Researcher: The target is a polymerase beta nucleotidyltransferase domain-containing protein from a Spirochaetota bacterium, possibly just one domain of it: MSVDFGVDMKKVREFLKGKTEKRRLLLDERYERACRDFESIAGRVADELNPVRIYQWGSLLDRRRFSEISDIDIAVEGLNGPEEYFRTVGIAMDISSLPVDVVEMEKIPSDIADRIRKKGRIVYERKDQ

The starting binder is a nanobody: EVQLQASGGGLVQAGGSLRLSCAASGRTSDIKIMAWFRQAPGKEREFVTAIRWFDGSTSYTDSVKGRFTISRDNAKNTVYLEMNSLKPEDTAVYYCATKGVFYREIPTGGEEYDYWGQGTQVTVSS

Where do they meet?

Modeller: At a target helix carrying Glu39, Gly43 and Asp47, and a neighbouring strand from Arg121 to Glu125, with loop residues Asn50 and Lys127 nearby. Numbering is sequential along each chain, without an antibody scheme. All structures and binding changes here are computed, and none is confirmed by measurement.

Researcher: Does the nanobody hold on more tightly with Ser29 to Gln, Arg52 to Pro and Phe54 to Leu?

Modeller: Seemingly not; its predicted grip loosens sharply. Originally, Ser29 in CDR1 hydrogen-bonds to target Arg121, while in CDR2 Arg52 forms a salt bridge with target Asp47 and Phe54 rests on Gly43. The variant has no reliable pose. Proline removes a charge and constrains the backbone, making it a plausible culprit.

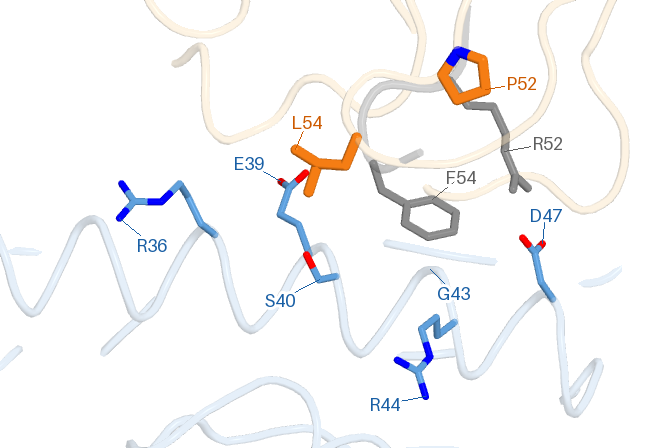
Phe54 to Leu and Arg52 to Pro, overlaid on the earlier pose near Gly43 and Asp47, with old side chains gray, new ones orange and target residues blue. Here and below, any dashes link polar atoms that lie close in one sampled model; the text goes by what most predictions agree on, which may be fewer bonds.

Researcher: Would Gly100 to Asp with Arg104 to Thr, both in CDR3, help or hurt?

Modeller: Hurt, the predictions say. Arg104 lies against target Ala46, Asn50 and Tyr124 and hydrogen-bonds to the Asp47 backbone. Threonine, probably too short, only grazes them. Position 100 hardly meets the target either way.

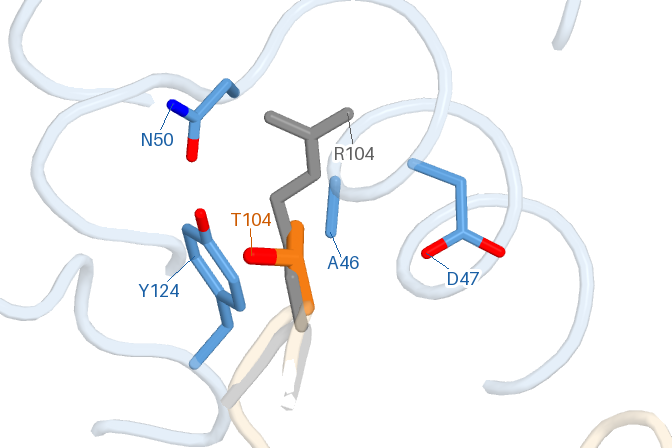
Arg104 to Thr near target Ala46, Asp47, Asn50 and Tyr124.

Researcher: Is binding enhanced by Asp30 to Tyr, Lys32 to Arg and Arg104 to Gln?

Modeller: No, it is predicted to diminish. In CDR1, Tyr30 trades a salt bridge with target Arg121 for a hydrogen bond and packing, while Arg32 preserves the bridge to Glu39. Gln104 still bonds to the helix backbone but lacks arginine's charge. With so much retained, the contacts leave the cause unclear.

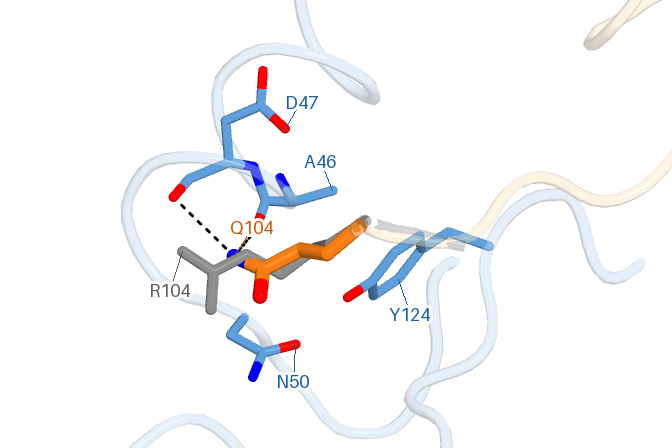
Arg104 to Gln beside target Ala46, Asp47, Asn50 and Tyr124.

Researcher: Does the variant with Ser29 to Pro, Asp30 to Arg and Asp55 to Tyr grip more tightly?

Modeller: Seemingly not; the modelled grip is far looser, with no dependable pose. Replacing Asp55 should relieve repulsion from target Asp47. However, Arg30 puts a positive charge where aspartate paired with target Arg121, and proline may disturb the backbone hydrogen bond from position 29.

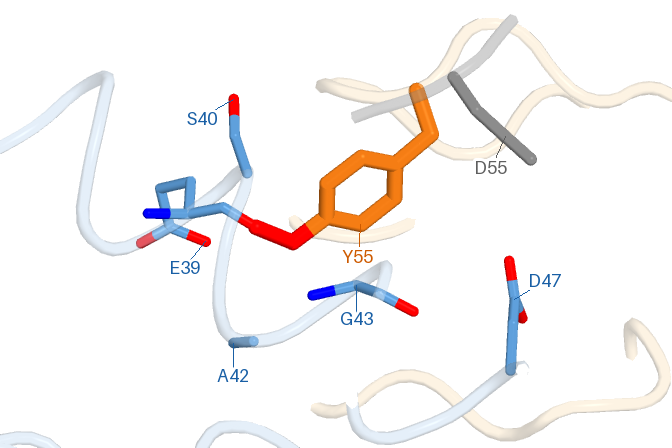
Asp55 to Tyr, shown with target Glu39, Gly43 and Asp47.

Researcher: Would Lys32 to Tyr with Arg104 to Phe help or hurt the interaction?

Modeller: Hurt badly, by prediction, and the complex cannot be placed with confidence. Tyrosine cannot reproduce Lys32's salt bridge with target Glu39, and phenylalanine has no side-chain donor for the Asp47 backbone. Removing positive charges beside this acidic helix is probably costly.

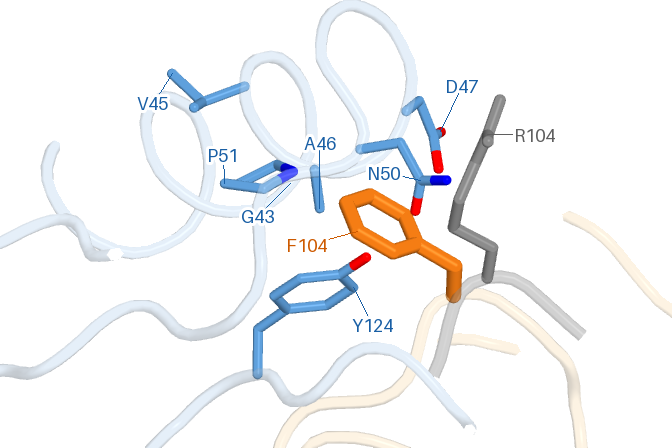
Arg104 to Phe, overlaid on the earlier pose near target Ala46, Asp47 and Asn50.

Researcher: Is binding enhanced by Phe54 to Tyr and Phe102 to Tyr?

Modeller: Yes, predicted binding improves, and this becomes the current lead. Phe54 merely rested on target Gly43; Tyr54 also packs against Ser40, Arg44 and Asp47, hydrogen-bonding to Asp47 and the helix backbone. In CDR3, Tyr102 gains a hydrogen bond to target Glu39 and keeps its backbone bond to Val123, though it loses the one to Glu125 and some packing. The added hydroxyls seem to suit the polar helix, but their contributions cannot be separated.

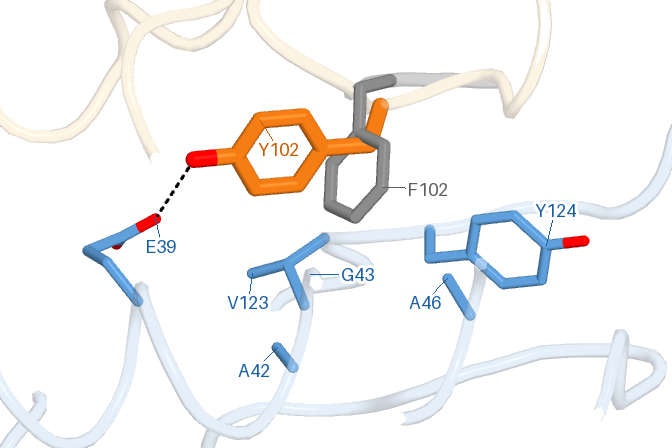
Phe102 to Tyr among target Glu39, Gly43, Val123 and Tyr124.

Researcher: Does that lead hold on more tightly with Arg52 to Ser and Tyr102 to Leu?

Modeller: Seemingly not; the predicted hold weakens greatly, and no convincing pose emerges. Serine cannot form the salt bridge to target Asp47, and leucine lacks the hydroxyl that reached Glu39. Arg52 has now been replaced in two heavy losses, which casts suspicion on that mutation.

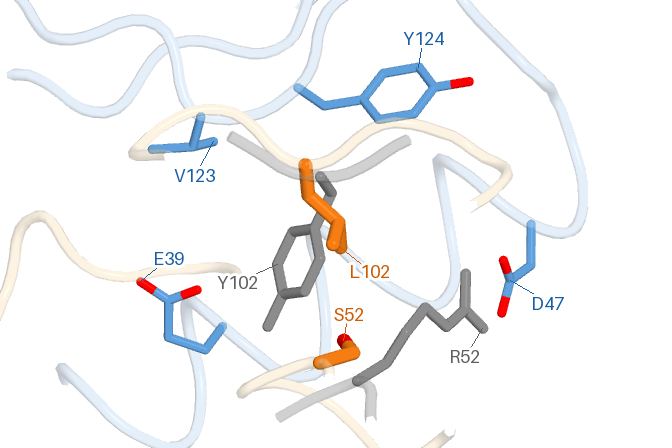
Tyr102 to Leu and Arg52 to Ser, with target Glu39, Asp47 and Tyr124.

Researcher: Would Asp30 to His with Glu112 to Asp help or hurt?

Modeller: Neither, really, in the predictions, so the lead stays. His30 leans on target Arg121, which Asp30 only brushes in this lead, and Asp112 in CDR3 retains the salt bridge to Lys127. CDR3 gains some contact with the strand, while Ser29 loses its hydrogen bond.

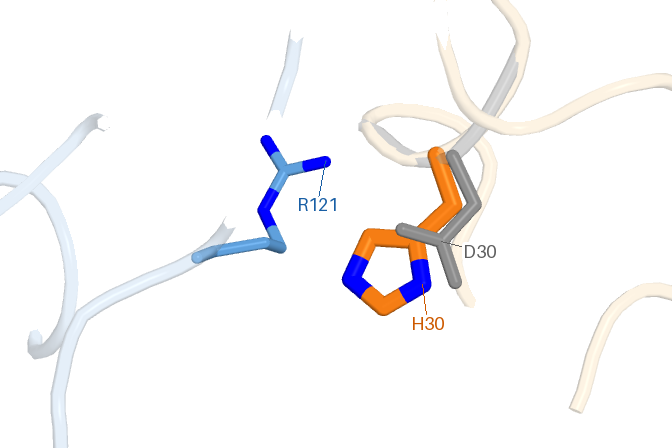
Asp30 to His beside target Arg121.

Researcher: Is binding enhanced by Tyr54 to Asn and Tyr102 to Met?

Modeller: No, it is computed to fall steeply, leaving no trustworthy pose. Asparagine is polar but probably too small to cover the target helix from Ser40 to Asp47 as Tyr54 does. Methionine also gives up the side-chain hydrogen bond to Glu39.

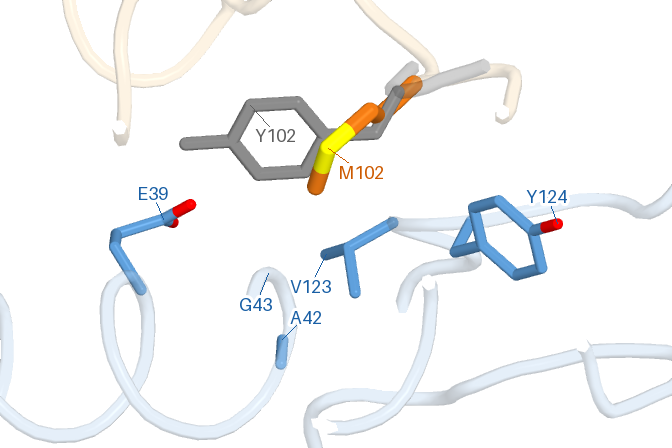
Tyr102 to Met, with target Glu39, Val123 and Tyr124.

Researcher: Does the variant with Ile33 to Val, Trp53 to Leu and Tyr102 to Leu grip more tightly?

Modeller: Seemingly yes; its predicted grip tightens, making it the current lead. Leu102 gives up the hydrogen bond to target Glu39 but packs on Tyr124 and pairs its backbone with both Val123 and Glu125. Positions 33 and 53 make no lasting target contact before or after, so any effect is presumably through loop shape. Leucine is evidently acceptable at 102, which points further to Arg52 in the earlier serine variant.

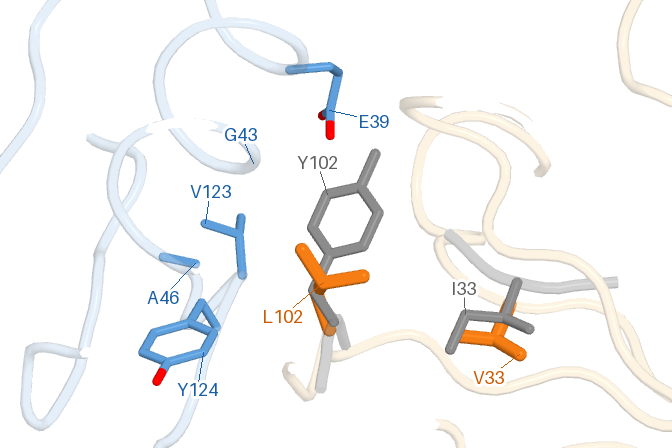
Tyr102 to Leu and Ile33 to Val, with target Glu39, Val123 and Tyr124.

Researcher: Would Ser29 to Phe with Arg104 to Lys help or hurt?

Modeller: Hurt, according to the modelling. Phe29 adds packing on target Arg121, which serine now scarcely reaches. Lys104 keeps the charge and the bond to the Asp47 backbone but loses Ala46, Asn50 and Tyr124. Charge alone seems insufficient; arginine's broad tip offers more donors and surface.

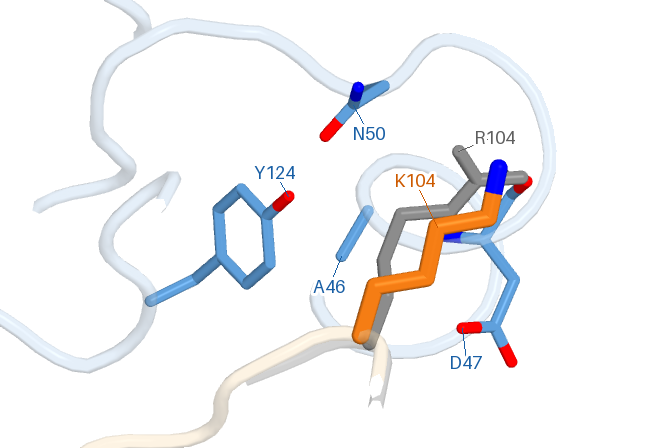
Arg104 to Lys near target Ala46, Asp47, Asn50 and Tyr124.

Researcher: Is binding enhanced by Leu102 to Val and Tyr103 to Asn?

Modeller: No, predicted binding is greatly diminished, and the pose is uncertain. In the lead, Leu102 sits on target Tyr124, and Tyr103 covers Glu125 and Lys127. Shrinking both may remove the packing that supports CDR3 against the strand.

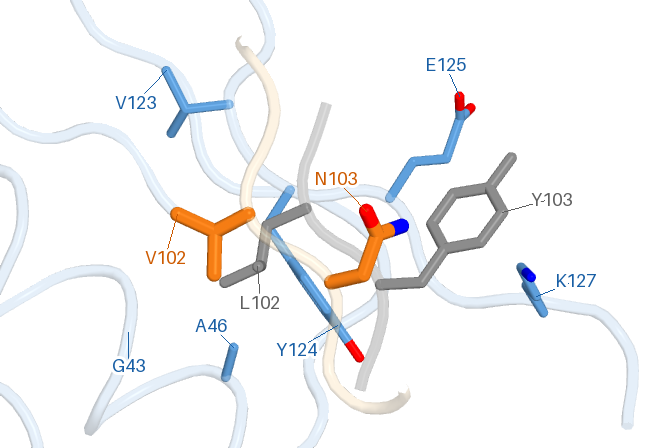
Leu102 to Val and Tyr103 to Asn, with target Tyr124, Glu125 and Lys127.

Researcher: Does the variant with Asp30 to Gln and Val101 to Ile hold on more tightly?

Modeller: Seemingly not; its predicted grip stays similar, and the lead is unchanged. Gln30 still touches target Arg121 but loses the salt bridge aspartate makes in this lead. Ile101 keeps Tyr124 and Glu125 and extends to Ile122. These changes may cancel, or both may matter little.

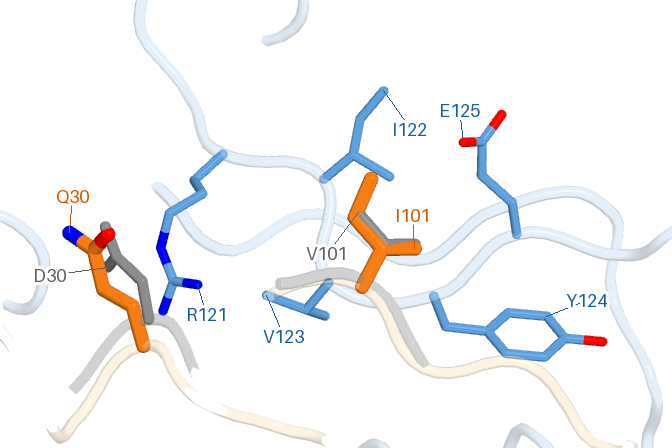
Val101 to Ile and Asp30 to Gln along the target strand from Arg121 to Glu125.

Researcher: Would Asp30 to His with Gly100 to Asp help or hurt?

Modeller: Help, the predictions say, and this is now the current lead. The contacts don't explain why: His30 packs on target Arg121 without the salt bridge, Asp100 only skims Arg121, Ile122 and Val123, and the nanobody's Arg104 loses some packing. Both mutations appeared earlier in other combinations without a gain, so context seems to matter.

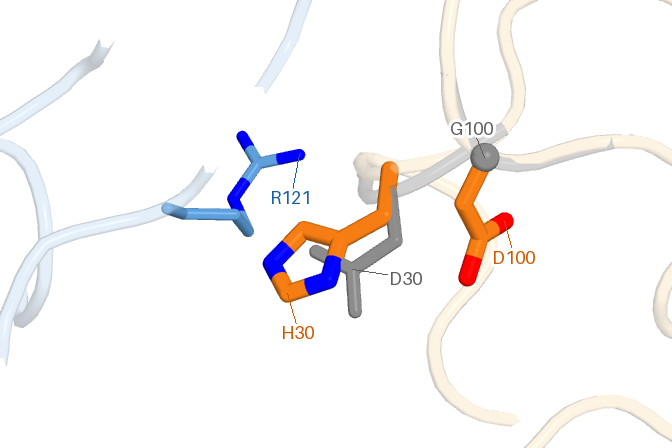
Asp30 to His and Gly100 to Asp, with target Arg121.

Researcher: Is binding enhanced by His30 to Arg, Tyr54 to Phe and Leu102 to Phe?

Modeller: No, it is expected to diminish. Phe102 packs more widely, reaching target Ala42, Gly43 and Ala46. But Phe54 loses tyrosine's hydrogen bonds to Gly43 and Asp47, and Arg30 brings a like charge close to target Arg121. Those costs plausibly outweigh the extra packing.

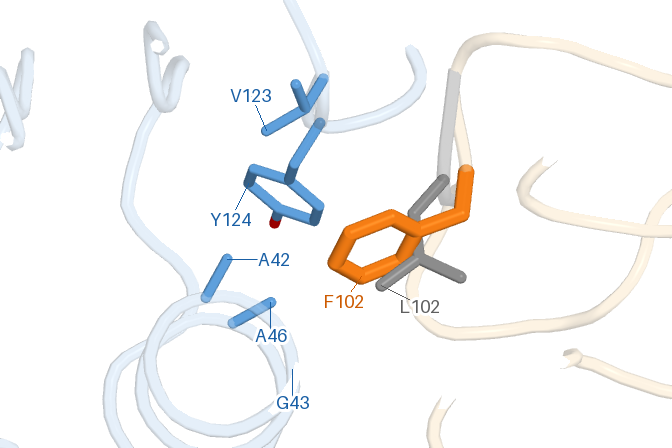
Leu102 to Phe among target Ala42, Gly43, Ala46, Val123 and Tyr124.

Researcher: Does the variant with Arg52 to Leu and Leu102 to Phe grip more tightly?

Modeller: Seemingly not; the modelled grip loosens drastically. Leu52 has no stable contact with the target, so the Asp47 salt bridge is gone. Phe102 packs broadly again, though without the backbone bond to Glu125. The previous variant also carried Phe102 and lost less, suggesting that Arg52 is the larger factor.

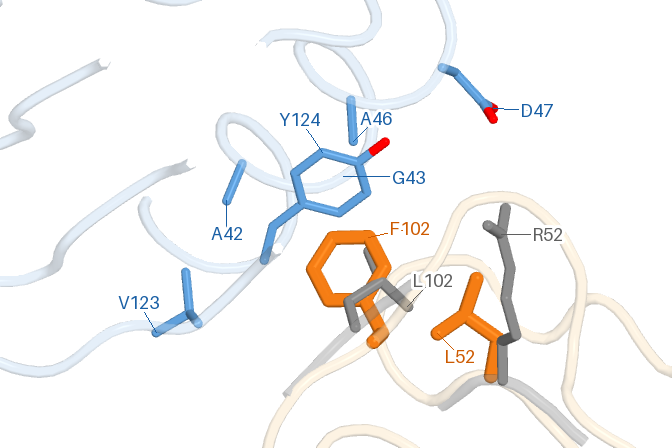
Leu102 to Phe and Arg52 to Leu, with target Gly43, Asp47 and Tyr124.

Researcher: Would Lys32 to Ser with Glu112 to Asp help or hurt?

Modeller: Hurt, by prediction. Asp112 forms a salt bridge with target Lys127, which glutamate hardly reaches in this lead. Ser32, however, loses the bridge to Glu39 and the packing on Val123. That is the likelier cause, since Asp112 appeared earlier without evident harm.

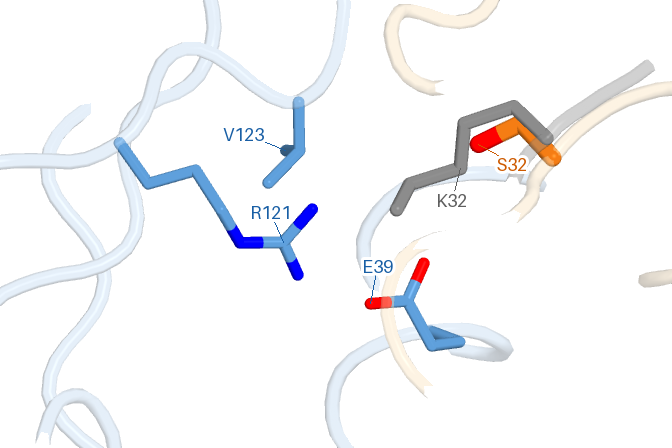
Lys32 to Ser near target Glu39, Arg121 and Val123.

Researcher: Is binding enhanced by Lys32 to His, Arg52 to His and Tyr54 to Leu?

Modeller: No, predicted binding drops heavily, with no credible pose. Histidine is shorter and mostly neutral, a poor substitute in the salt bridges to target Glu39 and Asp47. Leucine also lacks Tyr54's ring and hydroxyl, so the hold on the helix probably suffers throughout.

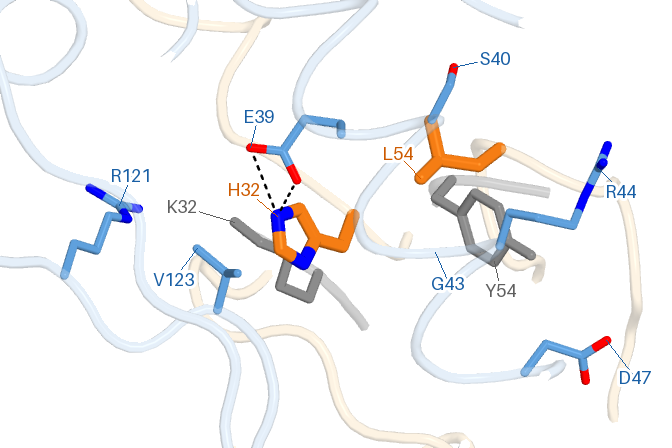
Tyr54 to Leu and Lys32 to His, with target Glu39, Gly43 and Asp47.

Researcher: Which design comes out best overall?

Modeller: The current lead, carrying Asp30 to His, Ile33 to Val, Trp53 to Leu, Phe54 to Tyr, Gly100 to Asp and Phe102 to Leu. It is predicted to bind far better than the start, with a confidently modelled interface: EVQLQASGGGLVQAGGSLRLSCAASGRTSHIKVMAWFRQAPGKEREFVTAIRLYDGSTSYTDSVKGRFTISRDNAKNTVYLEMNSLKPEDTAVYYCATKDVLYREIPTGGEEYDYWGQGTQVTVSS

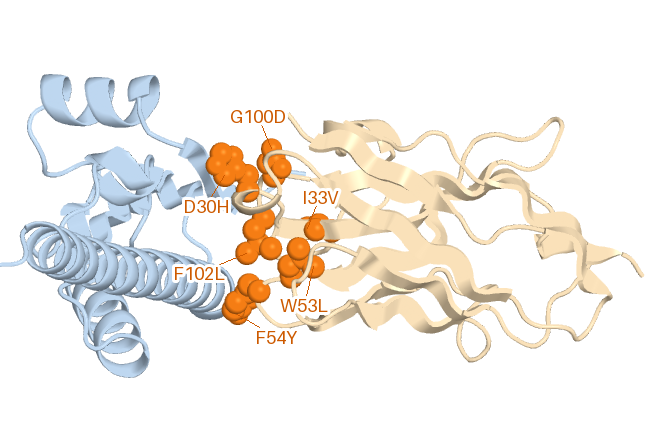
The final complex, with the target pale blue, the nanobody pale orange and side chains that differ from the start as orange spheres.

Researcher: What does this target want from a binder?

Modeller: Along the target helix, the predictions favor long, positive side chains: Arg52 for Asp47, and Lys32 for Glu39. They also favor Tyr54, whose ring covers Gly43 while it hydrogen-bonds nearby, and Arg104 against the Asp47 backbone and Asn50.

Along the strand, they favor a CDR3 backbone paired with target Val123 and Glu125, supported by valine or isoleucine at 101, leucine or possibly an aromatic at 102, and tyrosine at 103. Position 30 seems more tolerant, and 112 accepts either acidic residue.

They disfavor replacing Arg52 or Arg104, removing the charge at 32 or the tyrosine at 54, shrinking 102 and 103 together, and placing arginine at 30 beside target Arg121. Because the mutations always come in groups, these preferences remain inferences.